# Shaping a minibinder for a Nocardia PE domain

The target, a PE domain-containing protein from Nocardia: MAQKVTIDYGQADIAAFKQGALSGHIKFDPDVVDDMVRVYDDLIDGLQKEIKSIEKITNVNNFGGFPSTQQLAEGFGRKADEYATVLKQFVVGATQLQEAYLIAGGKIKDAEAKNAQLIRIAGEGNPAQ

The starting binder, 68 residues long: MSKDDIEIVARLFMAFAEGFPKVMRAWFDDDDDDDDEEIEMYEESAERIVRLMRKRRRRFIEVFEKRQ

Predicted starting complex, target first:
Amino acid sequence: MAQKVTIDYGQADIAAFKQGALSGHIKFDPDVVDDMVRVYDDLIDGLQKEIKSIEKITNVNNFGGFPSTQQLAEGFGRKADEYATVLKQFVVGATQLQEAYLIAGGKIKDAEAKNAQLIRIAGEGNPAQ
Amino acid sequence: MSKDDIEIVARLFMAFAEGFPKVMRAWFDDDDDDDDEEIEMYEESAERIVRLMRKRRRRFIEVFEKRQ
Repeated sequence: MAQKVTIDYGQADIAAFKQGALSGHIKFDPDVVDDMVRVYDDLIDGLQKEIKSIEKITNVNNFGGFPSTQQLAEGFGRKADEYATVLKQFVVGATQLQEAYLIAGGKIKDAEAKNAQLIRIAGEGNPAQ
Repeated sequence: MSKDDIEIVARLFMAFAEGFPKVMRAWFDDDDDDDDEEIEMYEESAERIVRLMRKRRRRFIEVFEKRQ
């Protein structure tokens, strides 16, 4: 993997929102929070399905060791990895928003579960910038 | 929940939902050596995500209208 793609999906705005929720400056009705979390669950699911689809292409492009097919696999593998990295950054962003919404709604145990999910996602190759 | 809080939430969702198509378009334009079938595959994947984000934006708006 030669280069990491880092996109601006609104990281600074998300971080500011999360801090407002943690400090108690932003508070939401718990019922609204549940609906909002579900909206982002659907987005995360769609993004992860596309990530899995890309990972299957990468596995197919692992061409059993022929030198010429290895050169082709590097071309496809790099682009596929870049696309997957972009999608993973959006998954991180959506999960961070879900955590912040849950904090704002007073759903701290649910927020802790989302934070654990976020740590797993970040550890799987989403760069911390 | 105040009117300002609602606007913050809407802005965050809109930045997310509108940012993805822009990033994908820039990414597609960044590399000239892909073949048409590979490019089409990525475009179809991105289009599925864009449609999902637009559908979720509608649902997001419905959540706030229901809470009025």

The site is mostly helical. The target offers hydrophobic side chains such as Met36, Leu43, Tyr83 and Phe90, charged ones such as Asp35, Asp42, Glu50 and Lys79, and loops around Asp8 and Phe28. The binder lays two helices against this surface.

Nothing here has been made or tested: all structures and binding effects are computed. Each step mutates the best binder so far, called the parent sequence, and only improvements are carried forward.

## Along the binder's second helix

Step 1. Is tyrosine 42 to lysine, with arginine 48 to valine, a gain, a loss or neutral?

Result: A large predicted loss. In the parent sequence, Tyr42 rests against target Ile54, Lys79, Ala80 and Tyr83 and hydrogen-bonds to the Ala80 backbone, while Arg48 forms a salt bridge with target Glu50. The variant cannot be placed reliably on the target, and either mutation could be responsible.

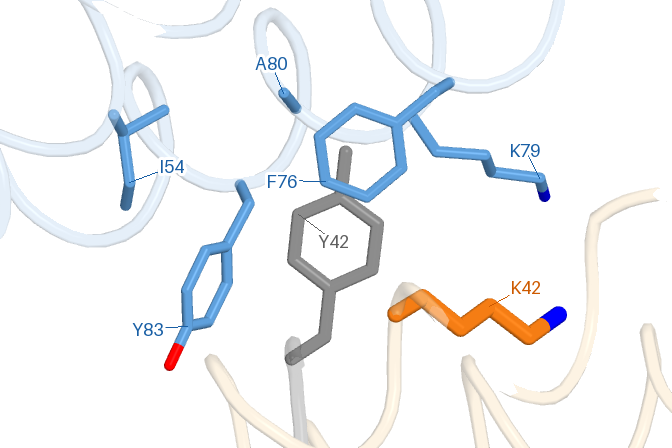
Tyrosine 42 to lysine near target Ile54, Lys79, Ala80 and Tyr83, with the old side chain gray, the new one orange and target residues blue. Here and below, any dashes link polar atoms that lie close in one sampled model; the text counts only contacts that most of the models share.

Step 2. After serine 45 to arginine, how does the binder compare with the parent sequence?

Result: It is predicted to bind better, and the mutation is kept. Serine hydrogen-bonds to target Glu50 and Tyr83. Arginine still lies against Tyr83, but also reaches Ile54, forms a salt bridge with Glu50 and hydrogen-bonds to Ser53. A long stem with a charged tip seems to suit this mixed patch.

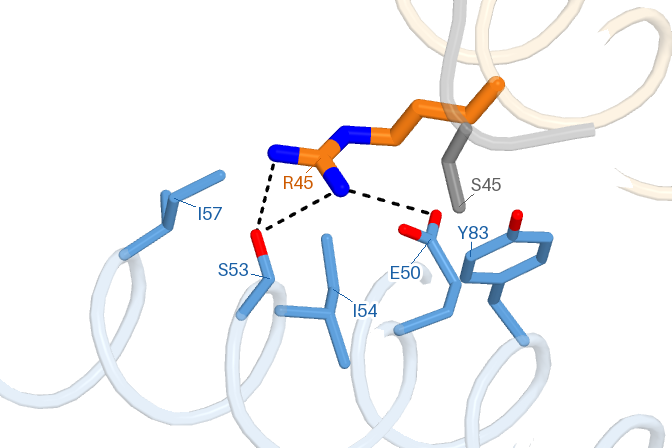
Serine 45 to arginine near target Glu50, Ser53, Ile54 and Tyr83.

Step 3. Does phenylalanine 60 to tryptophan tend to improve or spoil binding?

Result: It tends to spoil predicted binding. Phenylalanine nestles against target Met36, Tyr40 and Tyr101, whereas tryptophan only grazes them. The larger ring probably fits poorly.

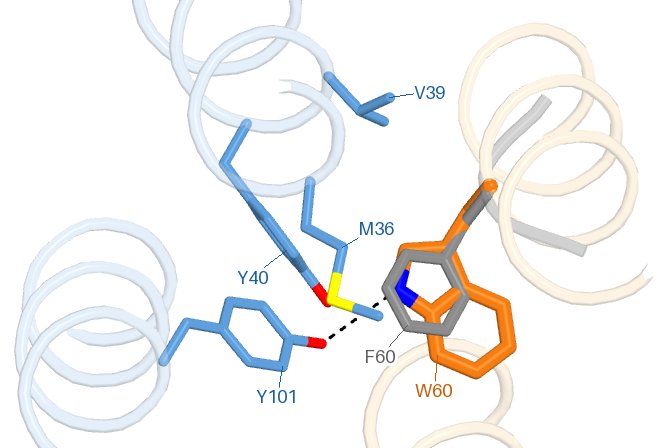
Phenylalanine 60 to tryptophan near target Met36, Val39, Tyr40 and Tyr101.

Step 4. Does tyrosine 42 to glutamate, with arginine 56 to methionine, compromise binding?

Result: Yes, severely, in the prediction. No dependable bound arrangement emerges. The pair removes both the Tyr42 ring and the salt bridge from Arg56 to target Asp42. Both charged replacements of Tyr42 accompany a collapse, suggesting that the ring matters, though neither is tried alone.

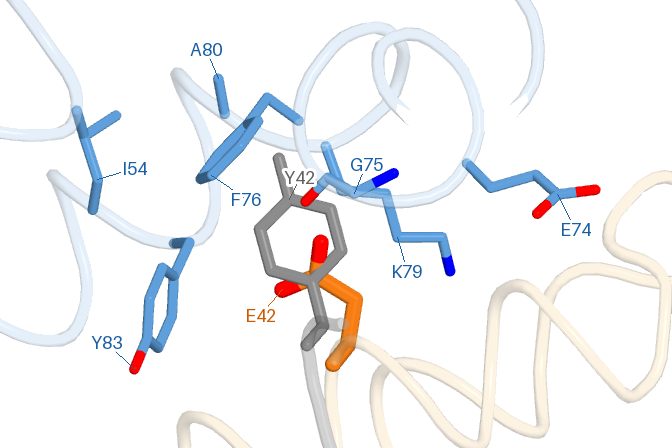
Tyrosine 42 to glutamate near target Ile54, Phe76, Lys79, Ala80 and Tyr83.

## Around target Asp42 and Leu43

Step 5. Does arginine 56 to tyrosine, with phenylalanine 64 to lysine, improve the interface?

Result: No, predicted binding worsens. Tyr56 still covers target Val39, Asp42 and Leu43, and binder Arg59 takes over the salt bridge to Asp42. Lys64 gives up the phenylalanine's contact with target Met36 and finds no lasting partner. That lost packing may contribute, but the two effects cannot be separated.

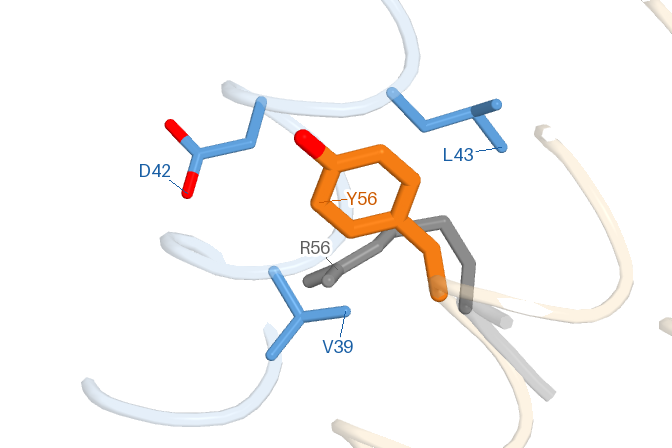
Arginine 56 to tyrosine near target Val39, Asp42 and Leu43.

Step 6. Where does arginine 56 to threonine, with arginine 67 to histidine, belong: stronger, weaker or unchanged?

Result: A stronger binder by prediction, so both mutations are kept. Thr56 touches only target Leu43. His67 stays against target Asp31 and Val32, with a hydrogen bond to Asp35 replacing the salt bridge. Meanwhile, binder Arg59 pairs with target Asp42, and binder Lys66 with target Asp35. Neighbours can evidently inherit charge pairs, although neither mutation can claim the gain alone.

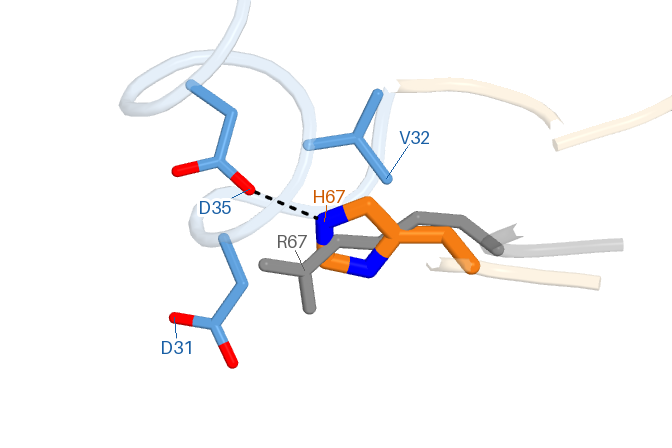
Arginine 67 to histidine near target Asp31, Val32 and Asp35.

Step 7. Is leucine 52 to lysine a gain, a loss or neutral?

Result: Neutral in the prediction, so leucine stays. Leucine touches target Leu43 and Gly46, and lysine only Gly46. This particular contact with Leu43 appears dispensable.

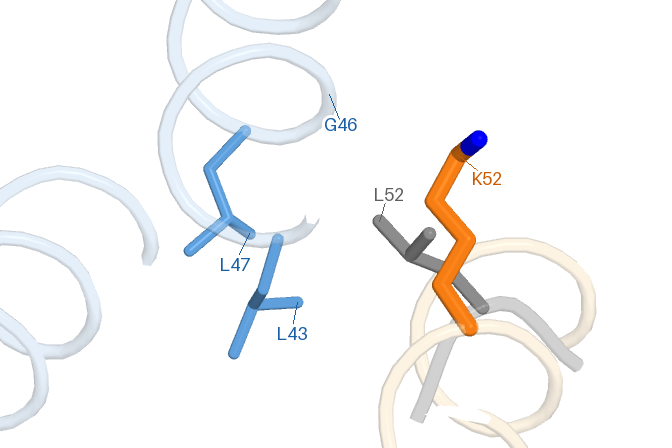
Leucine 52 to lysine near target Leu43, Gly46 and Leu47.

Step 8. How does the binder compare after phenylalanine 20 to valine and threonine 56 to leucine?

Result: It is expected to bind worse than the parent sequence. Phe20 spans target Val86, Leu87 and Phe90, while valine reaches only Phe90. Leu56 adds contacts with target Val39 and Asp42, but binder Arg59 no longer packs against Asp42. Either the smaller side chain at 20 or crowding at 56 could be the cause.

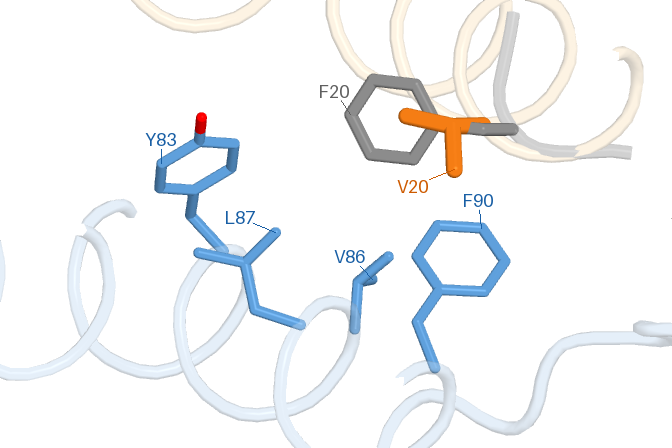
Phenylalanine 20 to valine near target Val86, Leu87 and Phe90.

Step 9. Does leucine 52 to tyrosine tend to help or harm binding?

Result: It tends to harm modelled binding. Tyrosine keeps target Gly46 and loses Leu43, just as lysine does, so that loss cannot explain the difference. Binder Arg59 also loses its packing on target Asp42; perhaps the rigid ring disturbs how the helix sits.

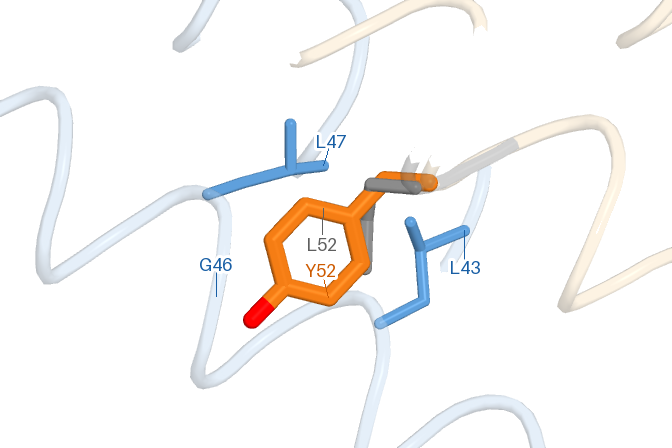
Leucine 52 to tyrosine near target Leu43, Gly46 and Leu47.

## Beside target Glu50

Step 10. Does phenylalanine 13 to leucine, with arginine 45 to leucine, compromise binding?

Result: Yes, according to the prediction. Leu13 only brushes target Tyr40, where phenylalanine packs. Leu45 stays beside target Tyr83 but loses arginine's contacts with Glu50, Ser53 and Ile54. Both changes plausibly contribute.

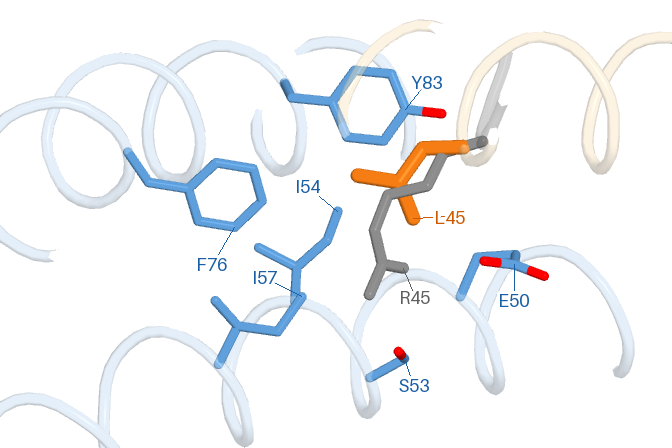
Arginine 45 to leucine near target Glu50, Ser53, Ile54 and Tyr83.

Step 11. Does arginine 45 to glutamine improve the interface?

Result: No, computed binding worsens. Glutamine hydrogen-bonds to target Glu50 and Ser53, but lacks the salt bridge and misses Ile54. Hydrogen bonds alone seem insufficient.

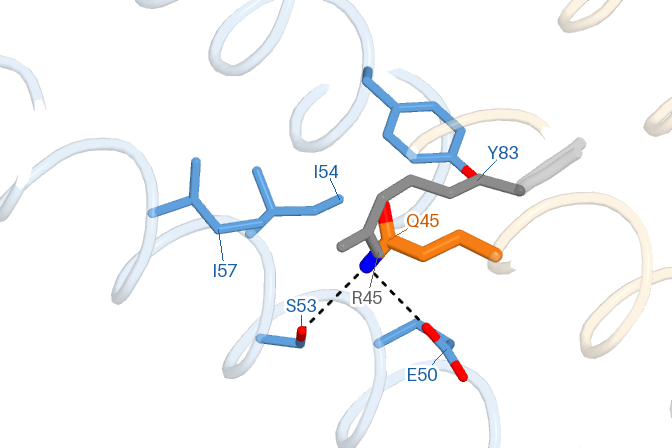
Arginine 45 to glutamine near target Glu50, Ser53, Ile54 and Tyr83.

Step 12. Which bin takes arginine 45 to methionine: stronger, weaker or unchanged?

Result: A weaker binder, as modelled. Methionine keeps the packing against target Ile54 and Tyr83 but loses Glu50 and Ser53. Of the residues tried here, only arginine combines reach with positive charge, which probably explains its advantage.

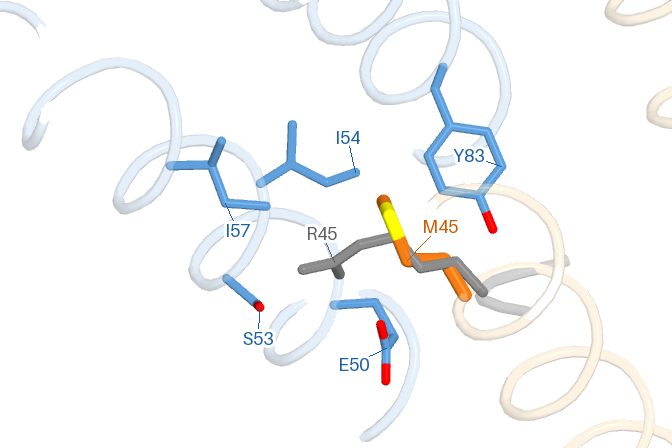
Arginine 45 to methionine near target Glu50, Ser53, Ile54 and Tyr83.

## The first helix and its neighbours

Step 13. Is aspartate 5 to lysine, with alanine 15 to isoleucine, a gain, a loss or neutral?

Result: Predicted to be neutral, so neither is kept. Lys5 retains the contact with target Phe28 and adds a hydrogen bond to the Lys27 backbone. Ile15 reaches target Asp13, whereas alanine only skims Tyr9. Extra contacts need not bring a benefit.

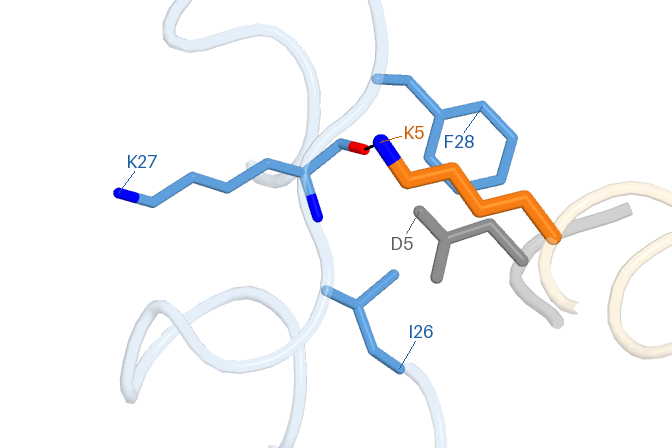
Aspartate 5 to lysine near target Ile26, Lys27 and Phe28.

Step 14. How does the binder compare after isoleucine 8 to tyrosine and leucine 52 to tryptophan?

Result: It is predicted to bind worse. Tyr8 abandons the isoleucine's packing against target Phe17. Trp52 keeps target Leu43 and Gly46 and adds Asp42, while binder Arg59 again loses its packing there. This echoes tyrosine at 52, though position 8 may share the blame.

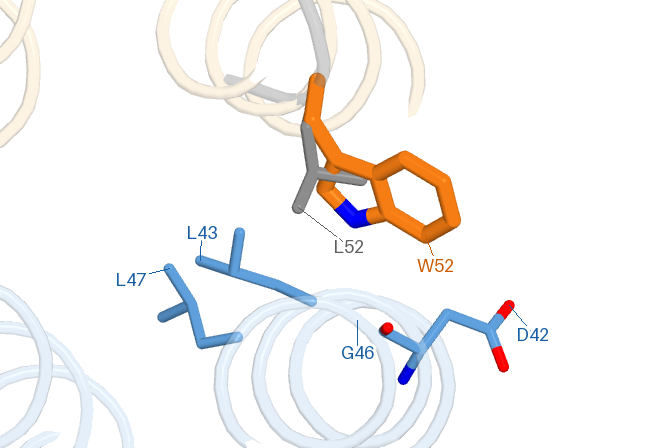
Leucine 52 to tryptophan near target Asp42, Leu43 and Gly46.

Step 15. Does glycine 19 to lysine tend to improve or spoil binding?

Result: It tends to improve predicted binding, and it joins the parent sequence. Glycine scarcely meets target Asp8 and Phe90. Lysine lies along Tyr9 and Phe90 and forms a salt bridge with Asp8. As at position 45, the stem packs while the tip finds an acid. Replacing glycine may also steady the helix.

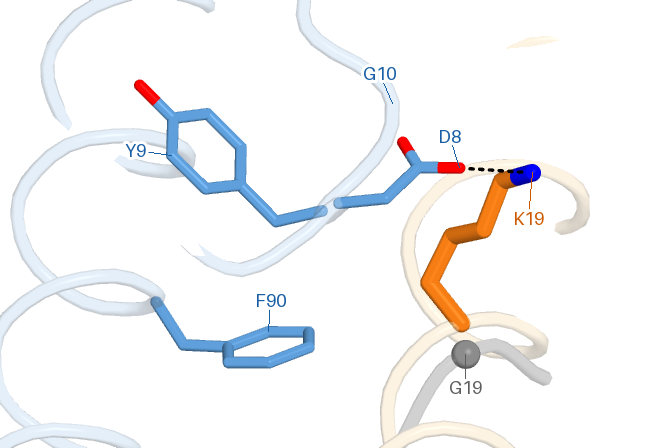
Glycine 19 to lysine near target Asp8, Tyr9 and Phe90.

## Near target Met36 and Lys79

Step 16. Does glutamate 38 to arginine, with phenylalanine 60 to methionine, compromise binding?

Result: No, it roughly matches the parent sequence in the prediction, and neither is kept. Position 38 shifts from target Lys79 to Phe76. Met60 holds target Met36 and Tyr40 but loses Val39. An aromatic ring at 60 seems optional, unless the two effects cancel.

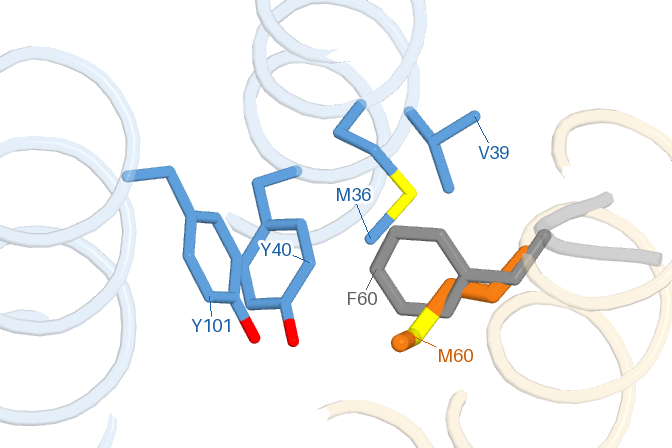
Phenylalanine 60 to methionine near target Met36, Val39 and Tyr40.

Step 17. Does aspartate 34 to leucine, with phenylalanine 60 to leucine, improve the interface?

Result: Yes, predicted binding improves, and both are kept. In the binder's loop, Asp34 has no persistent partner in the parent sequence, whereas leucine rests against target Lys79, presumably along its hydrocarbon stem. Leu60 preserves the phenylalanine's contacts with target Met36, Val39 and Tyr40. The gain belongs to the pair.

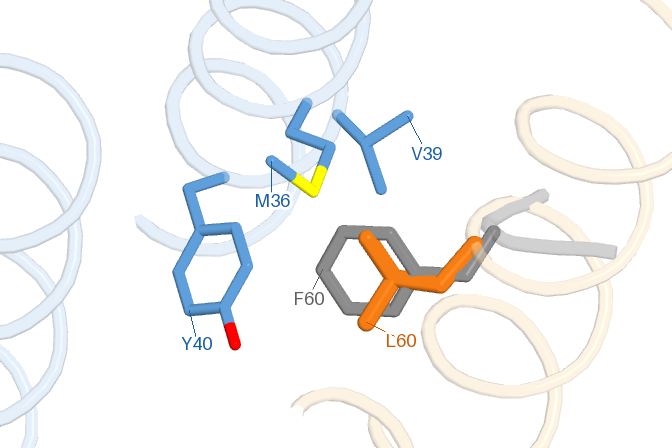
Phenylalanine 60 to leucine near target Met36, Val39 and Tyr40.

## The whole interface

The best design carries Lys19, Leu34, Arg45, Thr56, Leu60 and His67. It is predicted to bind far better than the starting binder, with a confidently modelled interface.

Its sequence: MSKDDIEIVARLFMAFAEKFPKVMRAWFDDDDDLDDEEIEMYEERAERIVRLMRKTRRRLIEVFEKHQ

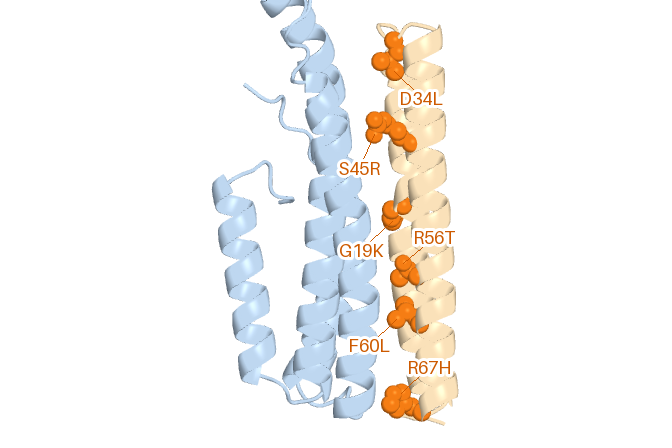
The final complex, with the target pale blue, the binder pale orange and side chains that differ from the start as orange spheres.

What does this target want? The predictions favor a hydrophobic core: binder Phe16 and Phe20 around target Phe90, Phe13 on target Tyr40, Phe64 on target Met36, and Tyr42 beside target Ile54 and Tyr83. The evidence for these comes from contacts and paired mutations only. Position 60 appears to suit a hydrophobic side chain smaller than tryptophan.

Around that core, they favor long, positively charged side chains that reach the target's acids. The clearest cases are binder Arg45 to Glu50 and Lys19 to Asp8, with Arg59 to Asp42 and Lys66 to Asp35 appearing alongside Thr56 and His67.

They disfavor uncharged replacements for Arg45, tryptophan at 60, aromatic rings at 52 and, on paired evidence, a charged residue in place of the binder's Tyr42.